A binder for this site on a MoaD/ThiS family protein from Eubacteriales has to suit two kinds of chemistry at once: hydrophobic side chains on the target's strands, and positively charged arginines beside them. Structures and binding outcomes here all come from computation, with nothing measured.

Target sequence: MALIRFLAPFNKITKVDSLQLDVKSIREMAGELVNIFGKEMDVILNKEGELSPGIVILVNRRNAHTLKGADTVLQEDSEVIIVPYIYGG

Starting nanobody (VHH), the first baseline: QVKLEESGGGLVQAGGSLRLSCAASGSVDGINLVGWFRQAPGKEREFVADINVLYGDTYYADSVKGRFTIYRDNYKNTVYLQMNSLKPEDTAVYYCNALDVNLDKQYWGQGTQVTVSS

Numbering is sequential along each chain, not by an antibody scheme. At the start, the binder's CDR2 meets the target's Arg61–Thr66 stretch, CDR1 and CDR3 cover the strands, and framework Phe37 and Phe47 rest on target Tyr85.

## Positions 57 and 58

The binder bearing Asp57 to His and Thr58 to Phe in CDR2 is predicted to stick far less well than the baseline. No reliable pose emerges. Histidine cannot readily replace Asp57's salt bridge to target Arg62, a plausible cost, though the bulk added at 58, which only grazed target Thr66, may also matter.

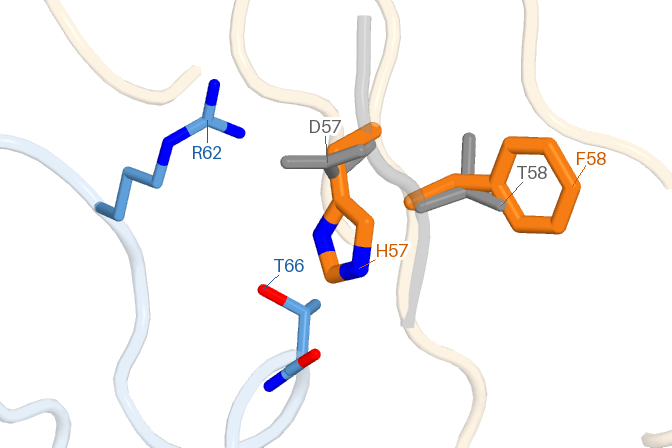
Asp57 to His and Thr58 to Phe, overlaid on the baseline pose near target Arg62 and Thr66, with old side chains gray, new ones orange and target residues blue. In every panel, a dashed line is a polar contact in that particular model; the discussion ignores those that don't recur across predictions.

## Positions 50 and 104

Against the baseline, the mutant with Asp50 to Gly and Asp104 to Asn ranks far lower for predicted binding. It cannot be placed confidently. Two carboxylates go at once: one in CDR2 that hydrogen-bonded to target Asn63, and one in CDR3 that paired with target Arg5.

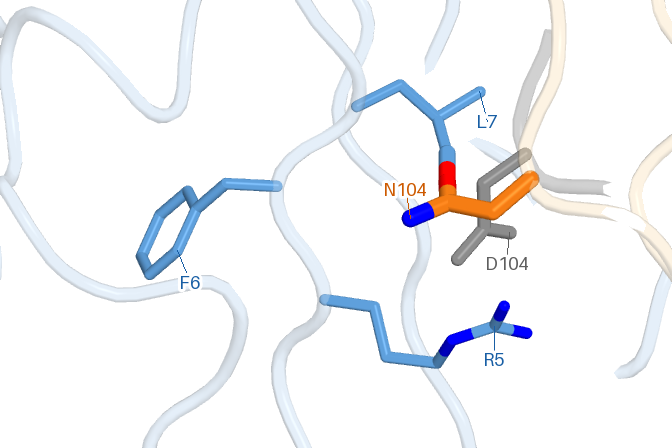
Asp104 to Asn beside target Arg5, Phe6 and Leu7.

## Positions 59 and 101

With Tyr59 to Arg in CDR2 and Val101 to Lys in CDR3, the modelled interaction loses much of its strength. The pose is uncertain. Tyr59 lay against target His65 with a hydrogen bond, and Val101 against target Arg61 and Ile81. Added positive charge probably suits this arginine-rich surface poorly.

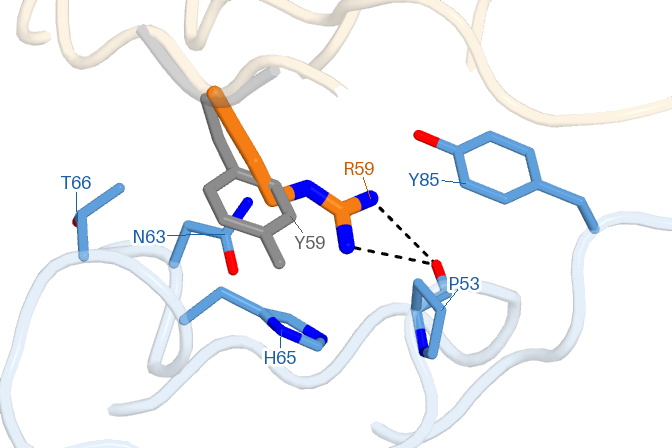
Tyr59 to Arg near target Pro53, His65 and Thr66.

## Positions 52 and 55

Asn52 to Ser with Tyr55 to Phe, both in CDR2, is a predicted loss for binding. Phe55 keeps the ring's contact with target Arg61 and Arg62. Ser52 appears too short to keep asparagine's hydrogen bond to the Arg61 backbone, making it the likelier cause. Binder Asn32 also leaves target Leu58.

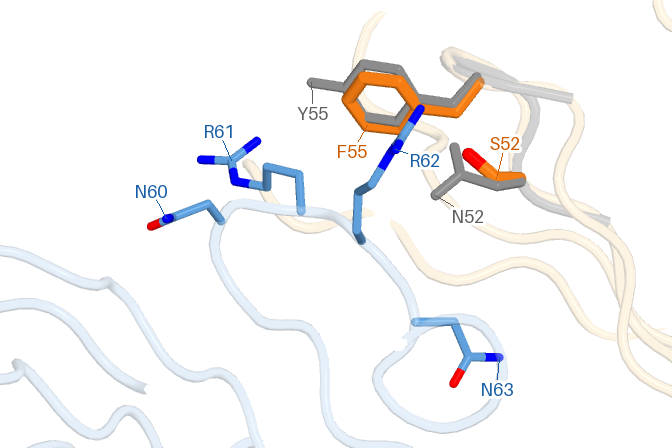
Asn52 to Ser and Tyr55 to Phe beside target Arg61 and Arg62.

## Positions 97 and 104

The binder bearing Asn97 to Gly and Asp104 to Glu in CDR3 is expected to stick less well than the baseline. Glu104 retains both the salt bridge to target Arg5 and the contact with Leu7. Gly97 has no side chain to lay against target Tyr85, which may explain the drop.

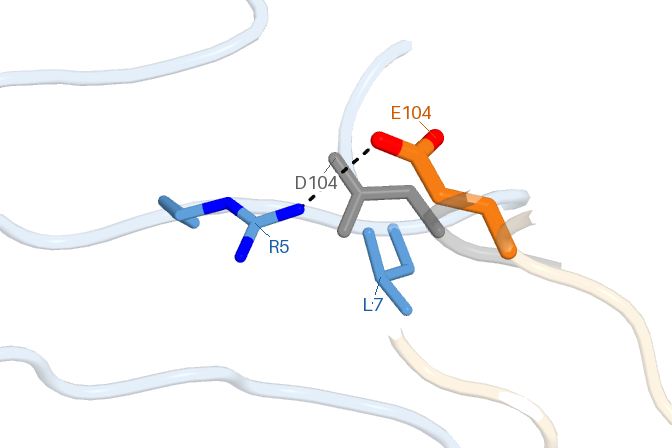
Asp104 to Glu beside target Arg5 and Leu7.

## Position 50

The single mutant Asp50 to Gly ranks far below the baseline for predicted binding. With no dependable pose, it suggests that the hydrogen bond to target Asn63 helps anchor CDR2, although glycine may also loosen the binder locally. This mutation alone is enough to account for the earlier result with Asn104.

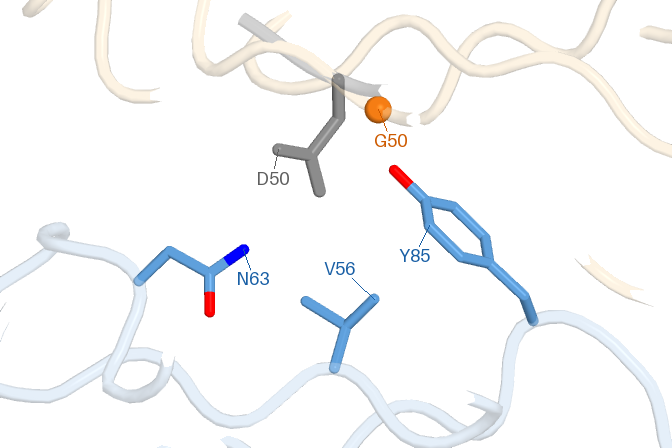
Asp50 to Gly near target Val56, Asn63 and Tyr85.

## Positions 58 and 59

With Thr58 to Ala and Tyr59 to Phe, the modelled interaction gains strength. Ala58 still only brushes target Thr66, while Phe59 stays against target His65 without the hydrogen bond, so that bond seems dispensable. New contacts appear farther off: binder Arg45 with target Tyr87, Val101 with target Leu7, and Asp104 with the backbone of target Ala8. Neither mutation can be credited alone, and both enter the baseline.

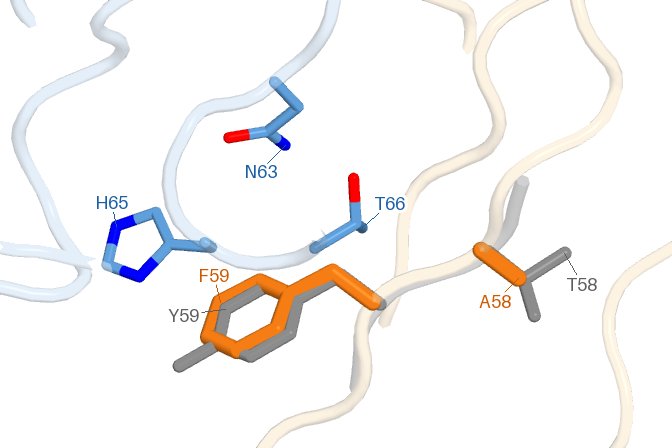
Thr58 to Ala and Tyr59 to Phe near target Asn63, His65 and Thr66.

## Positions 50 and 59

Asp50 to Met with Phe59 to Leu is a computed loss for binding. In this baseline Asp50 hydrogen-bonds to target Asn63 and Tyr85, whereas methionine merely rests on Tyr85, again suggesting a need for a polar group. Leu59 still meets target His65. Binder Leu33, Arg45 and Asn97 also lose contacts.

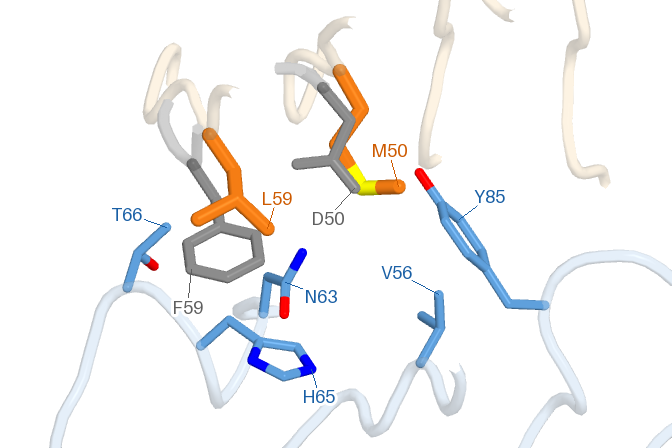
Asp50 to Met and Phe59 to Leu near target Asn63, His65 and Tyr85.

## Positions 54 and 55

The binder bearing Leu54 to Glu and Tyr55 to Phe is predicted to stick better than the baseline. Leucine only leaned on target Arg61, but glutamate forms a salt bridge with it, the likely source of the gain since Phe55 keeps tyrosine's contacts. Binder Phe59 and Leu99 reach target Pro53 and Val56 respectively, while binder Asn32 lets go of the target. Both mutations carry forward.

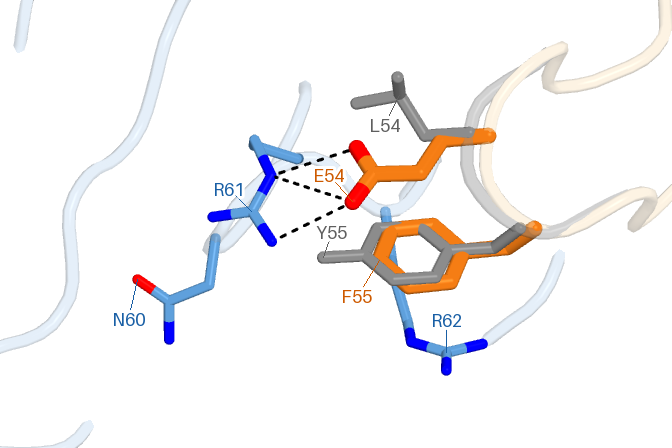
Leu54 to Glu and Tyr55 to Phe beside target Arg61 and Arg62.

## Positions 54 and 97

Against the baseline, the mutant with Glu54 to Lys and Asn97 to Asp ranks far lower for predicted binding. It adopts a different pose. Lys54, now carrying the same charge as target Arg61, finds no steady partner. Asp97 leaves target Tyr85 and only skims Arg61. Charge repulsion and a carboxylate unsuited to the ring could both contribute.

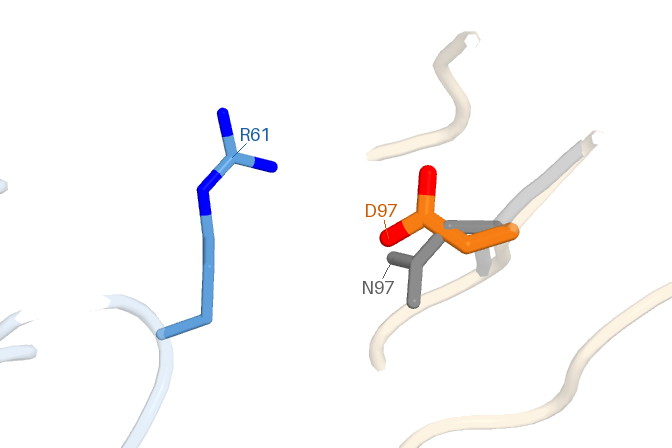
Asn97 to Asp near target Arg61, with the baseline binder laid onto the mutant's pose.

## Positions 33 and 55

With Leu33 to Ile in CDR1 and Phe55 to Tyr, the modelled interaction keeps roughly the baseline's strength. Residue 33 trades target Val56 for Leu58, one hydrophobic partner for another, and binder Val101 also reaches that leucine. Tyr55 adds a hydrogen bond to target Arg61 without evident net benefit. Neither mutation is kept.

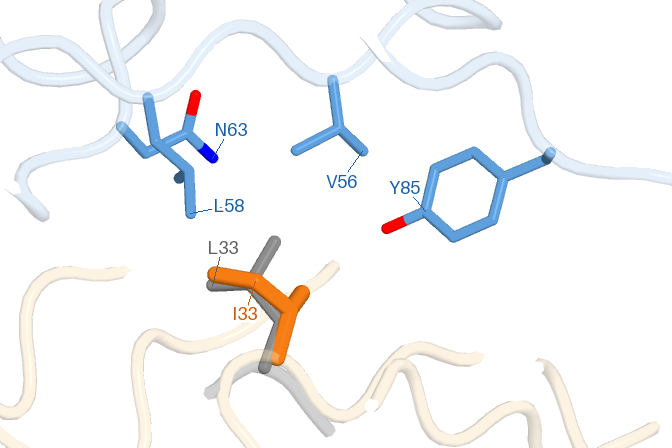
Leu33 to Ile near target Val56 and Leu58.

## Position 97

Asn97 to Ile is a predicted gain for binding. Both side chains lie against target Tyr85, but a compact, branched hydrocarbon probably suits the ring better than a polar amide does. Binder Val101 also picks up target Leu58. The gain belongs to this one mutation, which joins the baseline.

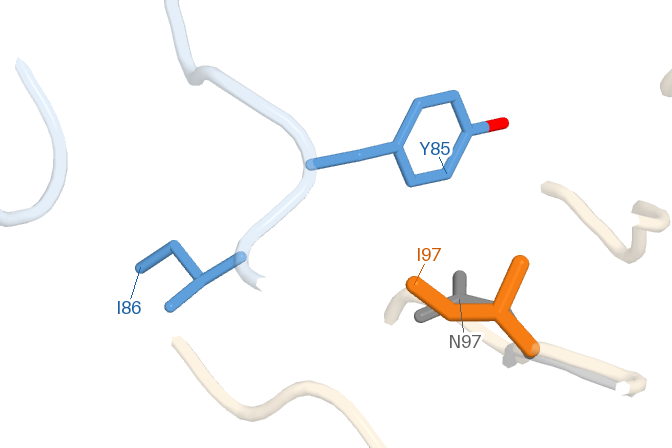
Asn97 to Ile beside target Tyr85 and Ile86.

## Positions 59 and 97

The binder bearing Phe59 to Leu and Ile97 to Met is expected to stick far less well than the baseline. Leu59 keeps target His65 but swaps Pro53 for Thr66, and Met97 hardly reaches target Tyr85. Contacts also rearrange around the target's tail. Both new residues are hydrophobic, so shape appears to matter at one or both positions.

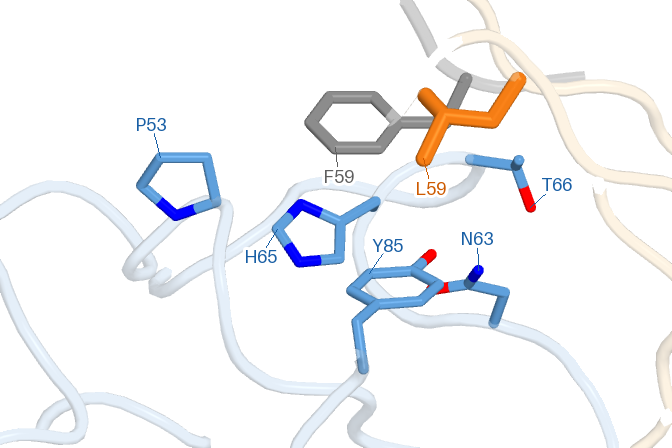
Phe59 to Leu near target Pro53, His65 and Thr66.

## Positions 55 and 104

The mutant with Phe55 to Glu and Asp104 to Val ranks far below the baseline for predicted binding. Glu55 touches target Arg62 but loses Arg61 and forms no salt bridge, so an acid near arginines does not automatically pair with them. Val104 stays on target Leu7 but cannot hydrogen-bond to the Ala8 backbone. Binder Phe47, Leu99 and Val101 each shed a hydrophobic contact.

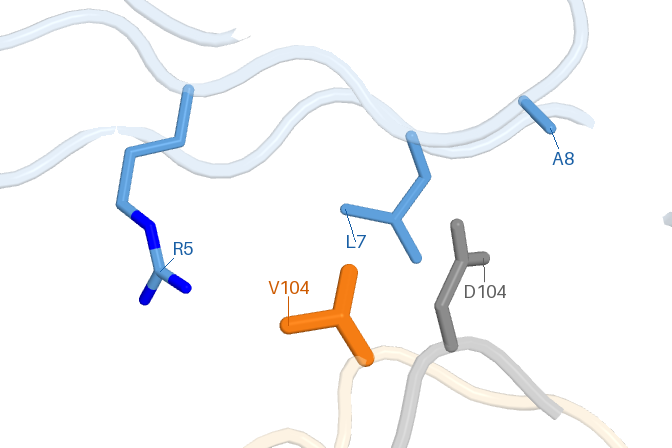
Asp104 to Val beside target Arg5, Leu7 and Ala8.

## Positions 59 and 101

With Phe59 to Tyr and Val101 to Leu, the modelled interaction weakens sharply. Tyr59 keeps its contacts and regains the hydrogen bond to target His65. Leu101 holds target Leu7 and Leu58 but loses Ile81, perhaps fitting less neatly than valine. These small shifts do not explain so large a drop.

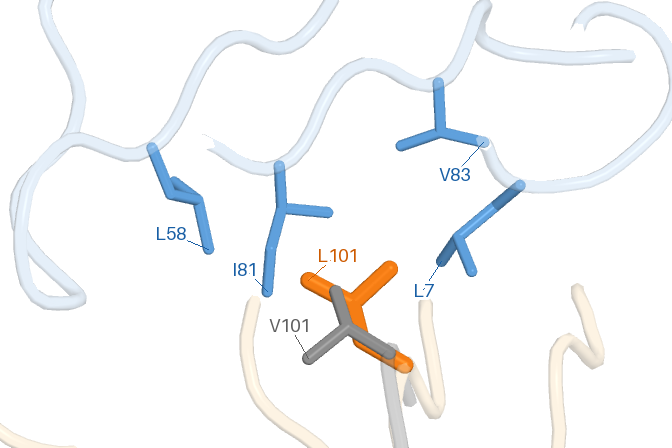
Val101 to Leu among target Leu7, Leu58, Ile81 and Val83.

## Positions 52 and 57

Asn52 to Tyr with Asp57 to Leu is a large computed loss for binding. The complex has no trustworthy pose. Leucine cannot form the salt bridge to target Arg62, and tyrosine is probably too big for the spot where asparagine bonded to the target's Arg61 backbone.

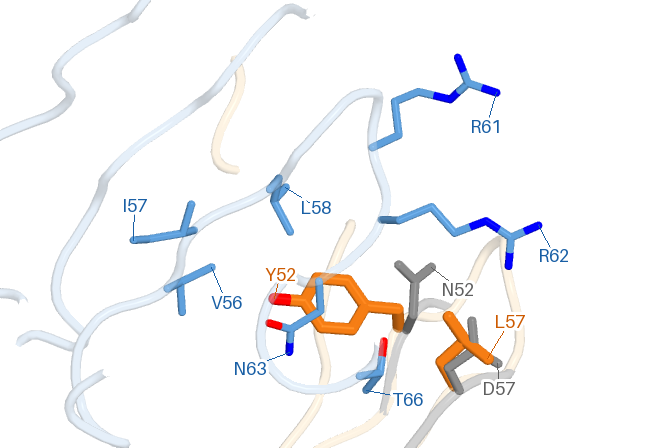
Asn52 to Tyr and Asp57 to Leu, overlaid on the baseline pose near target Arg61, Arg62 and Thr66.

## Positions 54 and 99

The binder bearing Glu54 to Ser and Leu99 to His is predicted to stick far less well than the baseline. Its placement is unresolved. Serine gives up the charge pairing with target Arg61, and histidine puts a polar ring where CDR3's leucine met target Val56 and Val83. Either could be responsible.

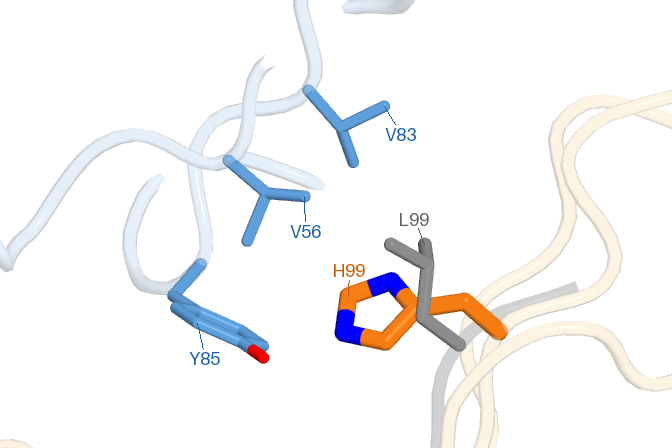
Leu99 to His near target Val56, Val83 and Tyr85.

## Positions 54 and 57

Against the baseline, the mutant with Glu54 to Trp and Asp57 to Asn ranks far lower for predicted binding. Trp54 lies on target Arg61 and Asn57 on target Thr66, but the salt bridges to both arginines are gone. A new hydrogen bond from binder Asn102 to Arg61 apparently cannot replace them.

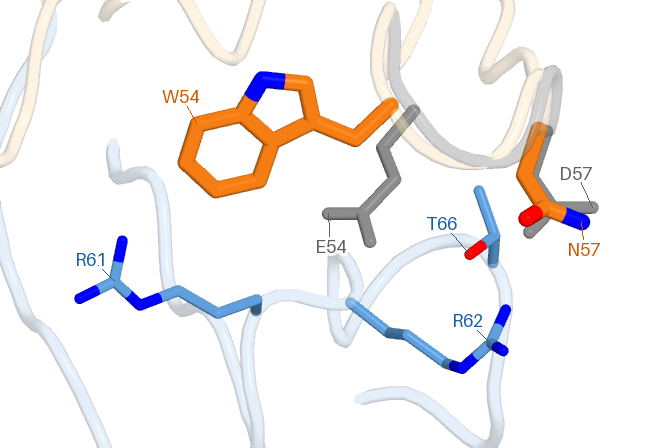
Glu54 to Trp and Asp57 to Asn near target Arg61, Arg62 and Thr66.

## Positions 97 and 101

With Ile97 to Trp and Val101 to Leu, the modelled interaction loses much of its strength. Trp97 spans target Tyr85 and Val56, while binder Leu99 loses that valine, possibly through crowding. Leu101 trades target Leu7 for Arg61, and binder Asp104 switches from the target's Ala8 backbone to a salt bridge with Arg5. The added bulk seems to disturb CDR3's fit.

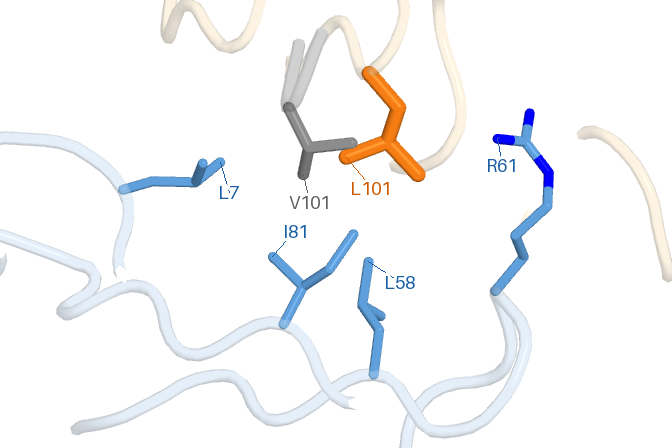
Val101 to Leu among target Leu7, Leu58, Arg61 and Ile81.

## The resulting design

The best design carries Leu54 to Glu, Tyr55 to Phe, Thr58 to Ala, Tyr59 to Phe and Asn97 to Ile. Its predicted binding is far better than the start's, and its interface is modelled with confidence.

Final sequence: QVKLEESGGGLVQAGGSLRLSCAASGSVDGINLVGWFRQAPGKEREFVADINVEFGDAFYADSVKGRFTIYRDNYKNTVYLQMNSLKPEDTAVYYCIALDVNLDKQYWGQGTQVTVSS

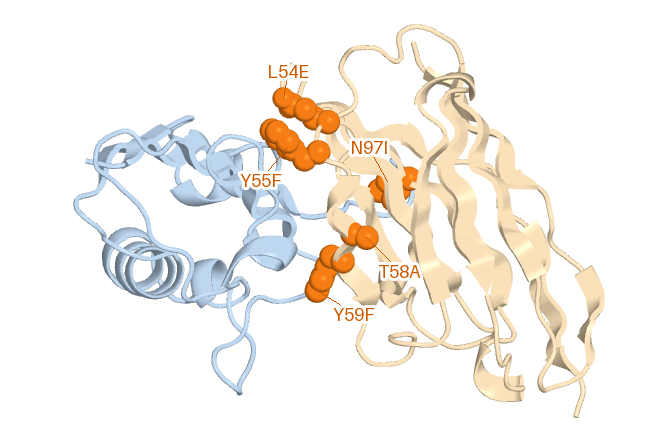
The final complex, with the target pale blue, the binder pale orange and side chains that differ from the start as orange spheres.

## What the target wants

In CDR2, the predictions favor acids at 54 and 57 facing target Arg61 and Arg62, Asp50 bonding to target Asn63 and Tyr85, and Asn52 reaching the target's Arg61 backbone. They favor an aromatic ring at 55 against the arginines, and Phe59 against target Pro53 and His65.

In CDR3, they favor modest aliphatic side chains: Ile97 on target Tyr85, Leu99 on target Val56 and Val83, and Val101 among target Leu7, Leu58 and Ile81. Binder Asp104 bonds to the target's Ala8 backbone, while binder Phe37, Arg45, Phe47, Gln106 and Trp108 hold the target's Pro84–Tyr87 tail.

The predictions argue against adding positive charge, removing the CDR2 acids, placing a polar ring at 99, or using longer or bulkier residues at 97 and 101. Only Asp50 to Gly and Asn97 to Ile were tested singly, so the other preferences are inferred from paired mutations and modelled contacts.